Engineer: The target is a DUF45 domain-containing protein: MTSSEDSGTYAVEDAFELEMPTRVLGLDEAGEWLMMIADNEGVDHPVVSQMSMSRSLQGLAFVDEWCISVRKKKMSQLLLVHEMAHLVTANGGHGREFRTQVVTFVRRYVSLAHAVRLHEMYVAAGLSVEPFAATR

The starting minibinder is: MTEDEILQKGADEVVNGIAELVDSGVDDLSELKAKFIEVLSDFMNKNEGLDIKKAYSFAKEKLQEYAEEKGLDFLEKMPARYDEQ

A model of the two together, with the target as the first chain:
Amino acid sequence: MTSSEDSGTYAVEDAFELEMPTRVLGLDEAGEWLMMIADNEGVDHPVVSQMSMSRSLQGLAFVDEWCISVRKKKMSQLLLVHEMAHLVTANGGHGREFRTQVVTFVRRYVSLAHAVRLHEMYVAAGLSVEPFAATR
Amino acid sequence: MTEDEILQKGADEVVNGIAELVDSGVDDLSELKAKFIEVLSDFMNKNEGLDIKKAYSFAKEKLQEYAEEKGLDFLEKMPARYDEQ
């Protein structure tokens, strides 16, 4: 059973991607992009792979293995930073720390406009997230 | 064959892949973790429709059993977390 924070976070992110699409990358470019993000963030480079999974799942972060697996060989930047945020946050799940990290990565690596809008949508949905100024 | 029986075979494949590297002298945890995901990925791609969360759990459990049997402390770490999109 998915918690209301989980389903709420998914619903916001789905609506956000529809309203303000992020760029779609192939596996090789996704790996290169995440390596650049990892370098800037001072963490190890994640392994990025494709893995068959339920149609309801688009990606998974295997924190112990430091790996991001995606269902399709083409995926959005939002999906990639969503999974990267799971790798770098201390707590699992889709809580305040996670959403703050997602907005931070969108701000740094996608665009300010995307980050502002995503943050607004999290707040409007009643999902806790740090103030936007804290997402630099 | 039941889904659980299929997943148990997948877990066996994962452990066998890890064991091959360990037997060849690999002791780099990053390399062993990458192998774990590589073998699991190959298994899932060959056996569409399986529950990845169960597959991962079965594989981690079997790896822990292997590590305990062989006295390999560096492989005994559990649990692994995953978070879905």

Analyst: Every structure and outcome here is computed, with nothing measured in a lab.

Engineer: The binder's Ser41, in helix 2, hydrogen-bonds to the target's Gln50 backbone and rests on Met51, while binder loop residue Ala80 grazes target Asp64. Does Ser41→Leu with Ala80→Asn outperform the starting design?

Analyst: No, it is predicted to underperform badly. Leu41 meets target Met51 and Phe62, and Asn80 meets Trp66, but the binder shifts and loses its hydrogen bonds to Gln50. Either mutation could be responsible.

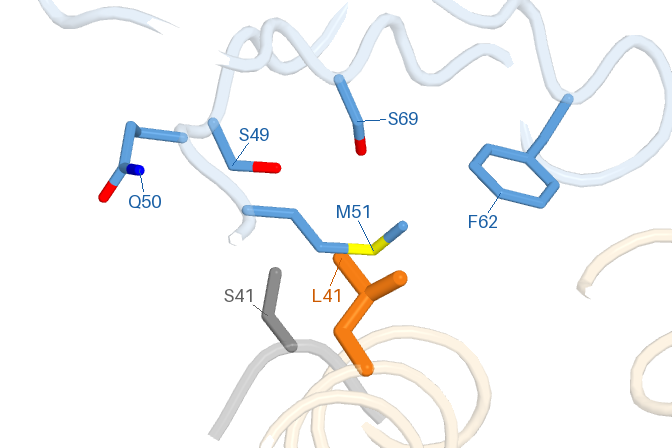
Ser41→Leu, old side chain gray and new orange, with target residues including Gln50, Met51 and Phe62 in blue. The close-ups each come from a single predicted structure, whose polar contacts are dashed; only those that persist from model to model count as bonds in the text.

Engineer: Leu40 in helix 2 only brushes target Met51. What does Leu40→Pro do to binding?

Analyst: Decline, and the predicted drop is steep. No reliable placement emerges, probably because proline disrupts the helix.

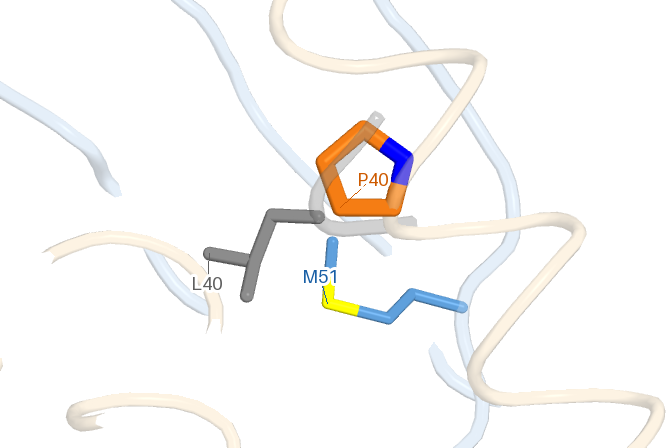
Leu40→Pro beside target Met51.

Engineer: Ile37 in helix 2 nestles against target Phe62, Glu65 and Cys67. Does Ile37→Val help or hurt?

Analyst: It hurts predicted binding greatly, leaving the docking uncertain. Valine is just a carbon shorter, which suggests this patch needs isoleucine's reach.

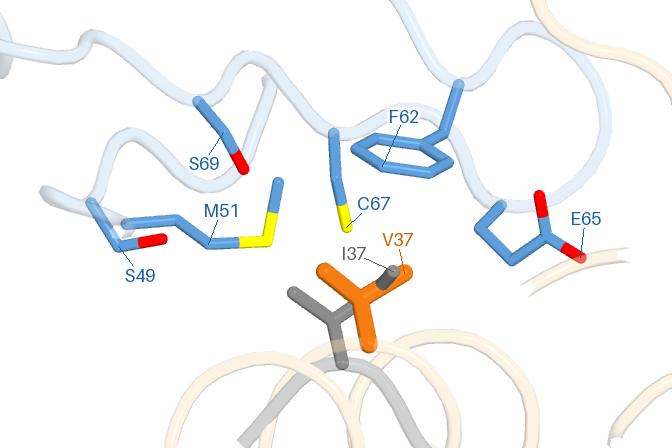
Ile37→Val among target Phe62, Glu65 and Cys67.

Engineer: In the binder's tail, Tyr82 leans on target Phe62, while Asp83 hydrogen-bonds to the target backbone at Ala61 and Gly93. Tell me if Tyr82→Met with Asp83→Ser compromises binding.

Analyst: No, predicted binding is intact, though no better, so neither is kept. Met82 covers target Leu60 and Phe62, and Ser83 retains the backbone pairing with Ala61, which may preserve the fit.

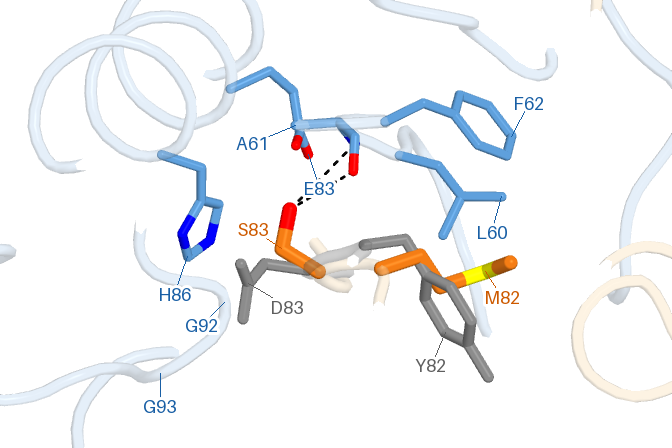
Tyr82→Met and Asp83→Ser near target Leu60, Ala61 and Phe62.

Engineer: Ser41 bonds to target Gln50, and the tail's Arg81 lies against target Val63. With Ser41→Asn and Arg81→His, would binding suffer?

Analyst: Yes, it is expected to. Asn41 keeps target Met51 but loses the Gln50 bond, and His81 merely skims Gly92. Either loss might contribute.

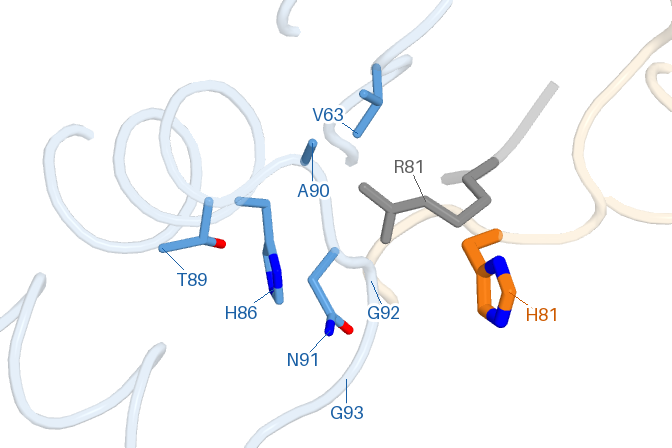
Arg81→His near target Val63 and Gly92.

Engineer: Leu40 brushes target Met51, and Lys60 in helix 3 forms salt bridges with target Asp64 and Glu65. How does Leu40→Val with Lys60→His alter recognition?

Analyst: Modelled recognition worsens sharply, with no dependable pose. Mostly uncharged histidine probably suits that acidic pair poorly, and valine is a weaker helix former, but their effects aren't separated.

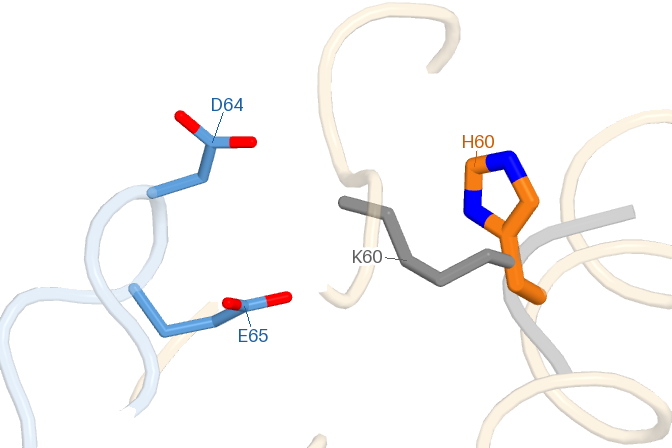
Lys60→His beside target Asp64 and Glu65.

Engineer: Ile37 sits on target Phe62, Glu65 and Cys67, and Lys60 bridges the acidic pair. Does Ile37→Val with Lys60→His outperform the running best?

Analyst: No, it underperforms in the prediction. Val37 touches target Val47 and Cys67, and His60 hardly reaches Glu65, so lost packing and salt bridges are plausible causes. The contacts don't clearly explain why the drop is milder than with Ile37→Val alone.

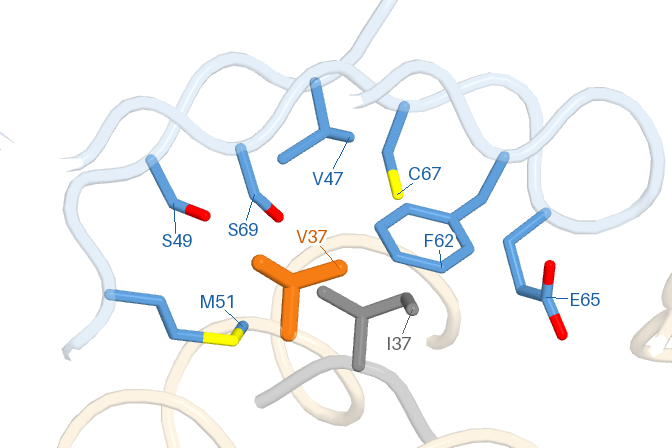
Ile37→Val near target Val47, Phe62 and Cys67.

Engineer: The tail's Pro79 grazes target Asp64, and its Tyr82 leans on target Phe62. Give me a verdict on Pro79→Ile with Tyr82→Leu.

Analyst: Decline, predicted to be large. The binder finds no convincing position. Losing proline's rigidity may matter, though that is conjecture.

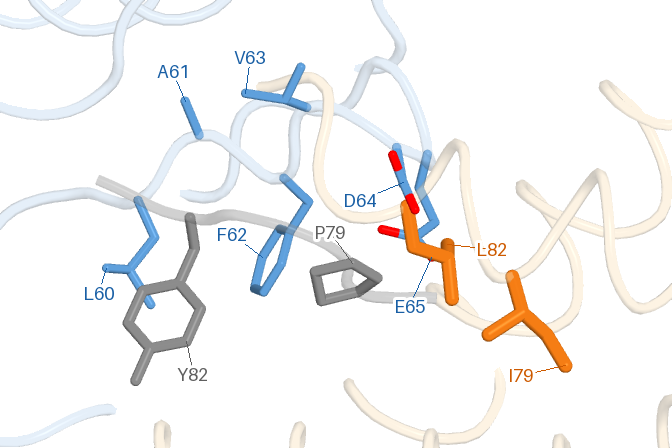
Pro79→Ile and Tyr82→Leu, laid onto the earlier pose, near target Phe62 and Asp64.

Engineer: Lys33 in helix 2 bonds to the target's Asp64 backbone and lies along Glu65, while Arg81 meets target Val63. Does Lys33→Val with Arg81→Gln help or hurt?

Analyst: It hurts computed binding severely, and no trustworthy pose remains. Valine's side chain cannot donate that hydrogen bond, which may matter, as may losing the arginine.

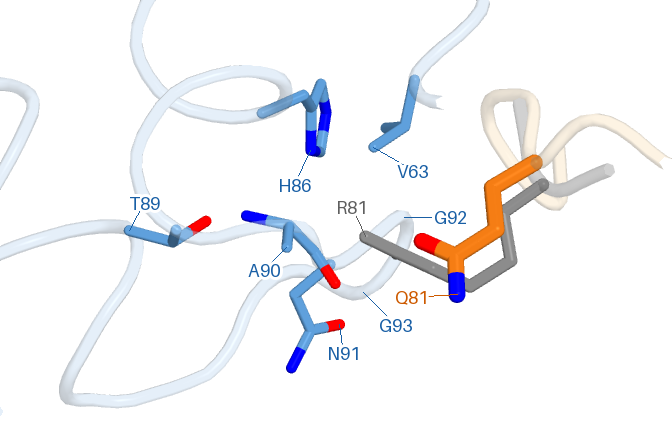
Arg81→Gln near target Val63 and His86.

Engineer: Ile37 covers the target's Phe62 patch, and Asn45, further along helix 2, hydrogen-bonds to target Gln50 and Ser52. Tell me if Ile37→Thr with Asn45→Leu compromises binding.

Analyst: Yes, predicted binding is heavily compromised, with no settled arrangement. Threonine is smaller and more polar, and leucine lacks asparagine's amide, so both could be mismatched.

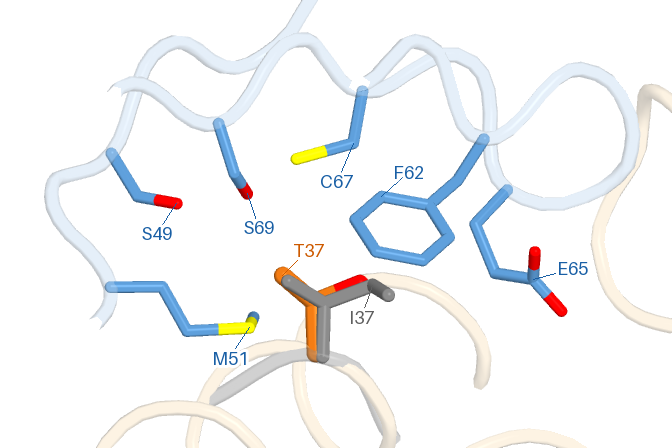
Ile37→Thr, laid onto the earlier pose, near target Phe62, Glu65 and Cys67.

Engineer: Phe36 in helix 2 presses on target Glu65, and Arg81 on target Val63. With Phe36→Tyr and Arg81→Glu, would binding suffer?

Analyst: Yes, greatly, in the prediction. The pose is too uncertain to read, but extra bulk or negative charge near the target's acidic pair could be responsible.

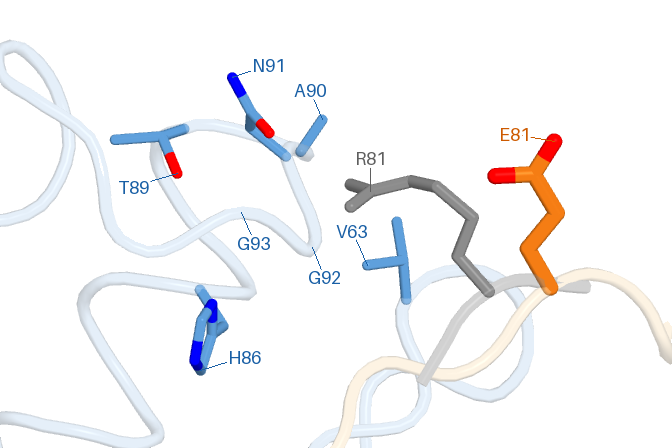
Arg81→Glu near target Val63 and His86.

Engineer: Tyr56 in helix 3 touches target Phe62 and hydrogen-bonds to Glu65, while the tail's Glu84 rests on target Leu57. How does Tyr56→Arg with Glu84→Val alter recognition?

Analyst: Predicted recognition worsens. Arg56 gains salt bridges to target Asp64 and Glu65, while the tail slips so that Val84 replaces Asp83 in pairing with target Ala61. The new bridges may not repay the slip or the lost ring.

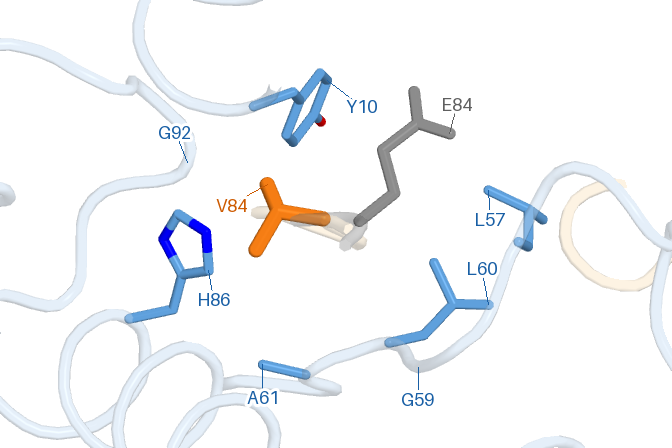
Glu84→Val near target Leu57, Ala61 and His86.

Engineer: Phe36 presses on target Glu65. Does the Phe36→Leu variant outperform the running best, still the starting design?

Analyst: Yes, it is predicted to outperform, and becomes the running best. Leu36 scarcely meets target Glu65, so a smaller hydrophobic side chain may relieve crowding beside that acid.

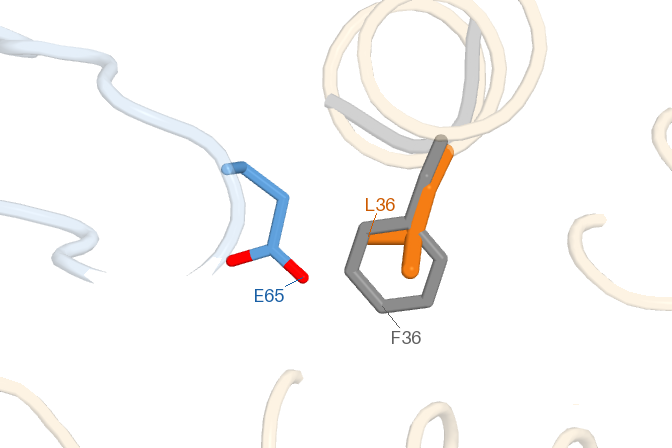
Phe36→Leu beside target Glu65.

Engineer: Ile52 in helix 3 contacts target Met51, Met53, Leu60 and Phe62, while Tyr82 now just grazes target Ala61. A verdict on Ile52→Val with Tyr82→Lys?

Analyst: Improvement, predicted to be large, and both mutations carry forward. Val52 keeps target Met53 and Leu60, and Lys82 has no lasting contact. The binder's Leu40 now settles on target Met51, and its Lys53 on target Leu60. Valine may let the helices seat closer, though the credit can't be divided.

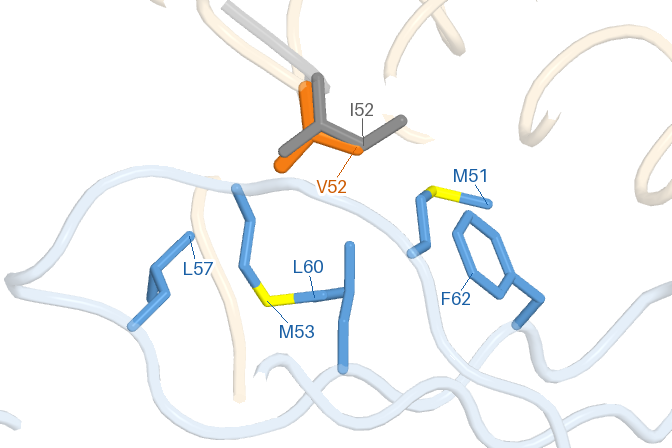
Ile52→Val among target Met51, Met53, Leu60 and Phe62.

Engineer: The binder's loop residue Met78 has no stable target contact. Does Met78→Tyr help or hurt?

Analyst: It hurts modelled binding badly. Tyr78 lies against target Glu65 and hydrogen-bonds to it, so the contacts don't explain the loss.

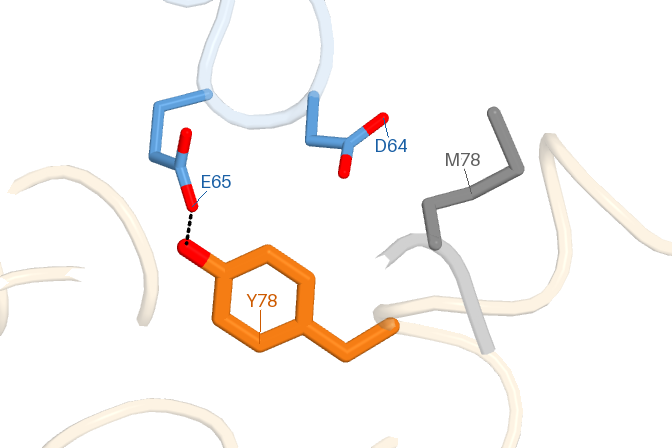
Met78→Tyr near target Asp64 and Glu65, with the old binder laid onto the new pose.

Engineer: The binder's terminal Gln85 lightly touches target Leu60, His86, Gly92 and His94. Tell me if Gln85→Arg compromises binding.

Analyst: No, predicted binding is about the same, and the running best stays. The pose moves and Arg85 skims target Val88 and Thr89, suggesting neither residue is an anchor.

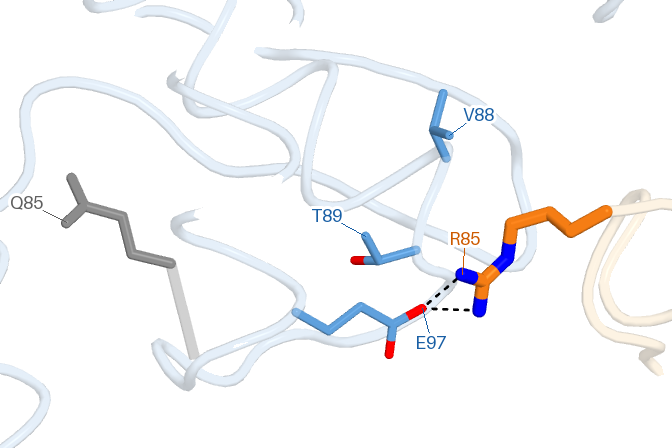
Gln85→Arg near target Val88 and Thr89, with the old binder laid onto the new pose.

Engineer: Val52 sits on target Met53 and Leu60. With Val52→Leu, would binding suffer?

Analyst: Yes, it is expected to. Leu52 also reaches target Met51 and Phe62, as isoleucine did, and binder Arg81 gains a salt bridge to target Asp64. Despite the added contacts, the larger side chain may prop the helices away.

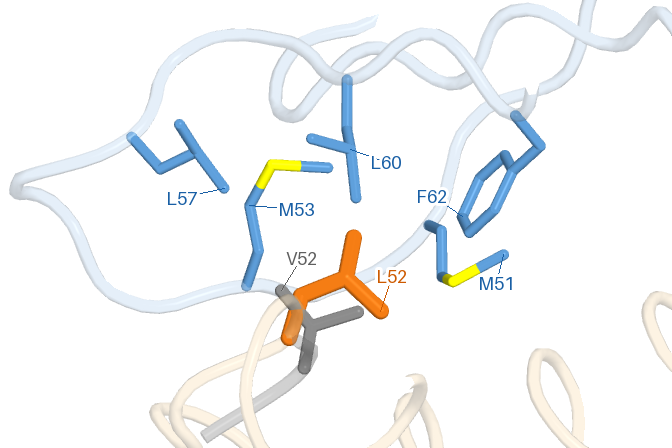
Val52→Leu among target Met51, Met53, Leu60 and Phe62.

Engineer: Ser41 bonds to target Gln50, while Glu84 now only brushes target Gly92 and Gly93. How does Ser41→Lys with Glu84→Gln alter recognition?

Analyst: Predicted recognition is essentially unchanged, so neither is kept. Lys41 loses the bond, but Gln84 bonds to the target's Ala61 backbone, and binder Gly49 and Leu50 bond to target Ser52 and Ser54, perhaps compensating.

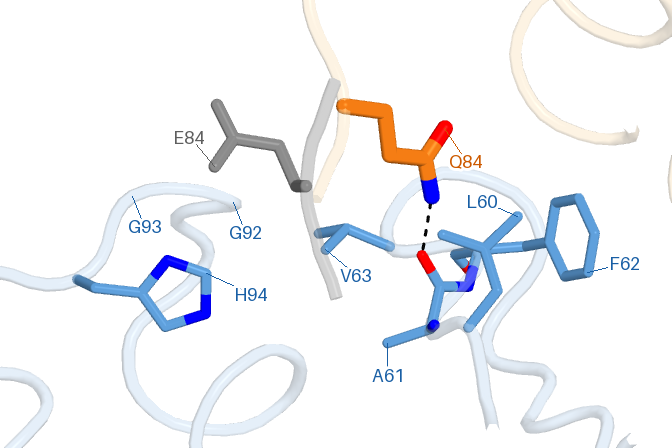
Glu84→Gln near target Ala61, Gly92 and Gly93.

Engineer: Lys33 bonds to the target's Asp64 backbone, and Met78 has no steady partner. Does Lys33→Gln with Met78→Val outperform the running best?

Analyst: No, they are predicted to perform alike. The pose shifts and Val78 stays unengaged, but Gln33 keeps the bond, suggesting that donating it matters more than charge.

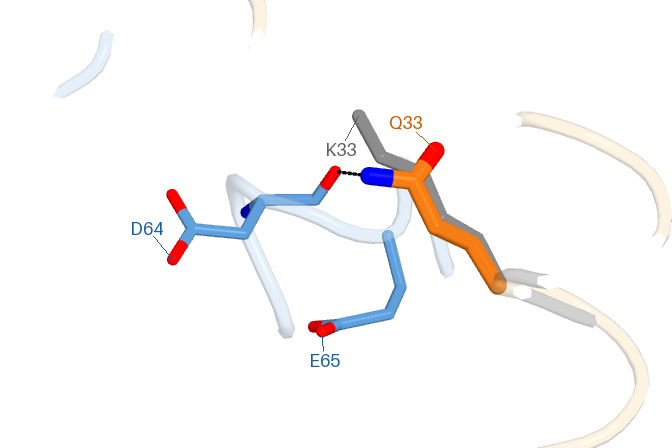
Lys33→Gln beside target Asp64 and Glu65.

Engineer: Which design is best overall?

Analyst: The one carrying Phe36→Leu, Ile52→Val and Tyr82→Lys, with a confidently modelled interface and far better predicted binding than the start: MTEDEILQKGADEVVNGIAELVDSGVDDLSELKAKLIEVLSDFMNKNEGLDVKKAYSFAKEKLQEYAEEKGLDFLEKMPARKDEQ

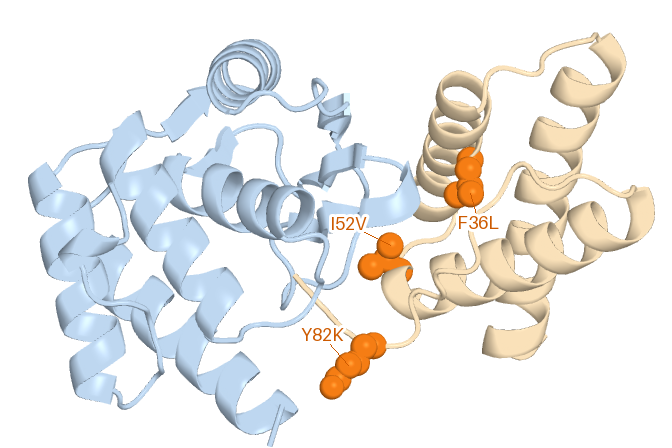
The final complex, target pale blue and binder pale orange, with mutated side chains as orange spheres.

Engineer: What does this target want from a binder?

Analyst: The predictions favor a hydrophobic face on helices 2 and 3, with the binder's Ile37, Leu40, Met44, Val52 and Tyr56 covering target Met51, Met53, Leu60, Phe62 and Cys67, and its Lys53 lying along target Leu57 and Leu60. Around that, they favor positive Lys60 against target Asp64 and Glu65, and hydrogen-bond donors at binder positions 33, 41 and 45 facing the target backbone, though the bond from 41 appears replaceable.

They prefer leucine to phenylalanine at 36 and compact valine at 52. They argue against shortening Ile37, proline at 40 and tyrosine at 78. The tail tolerates some mutations, but extra contacts, there or elsewhere, do not by themselves improve predicted binding.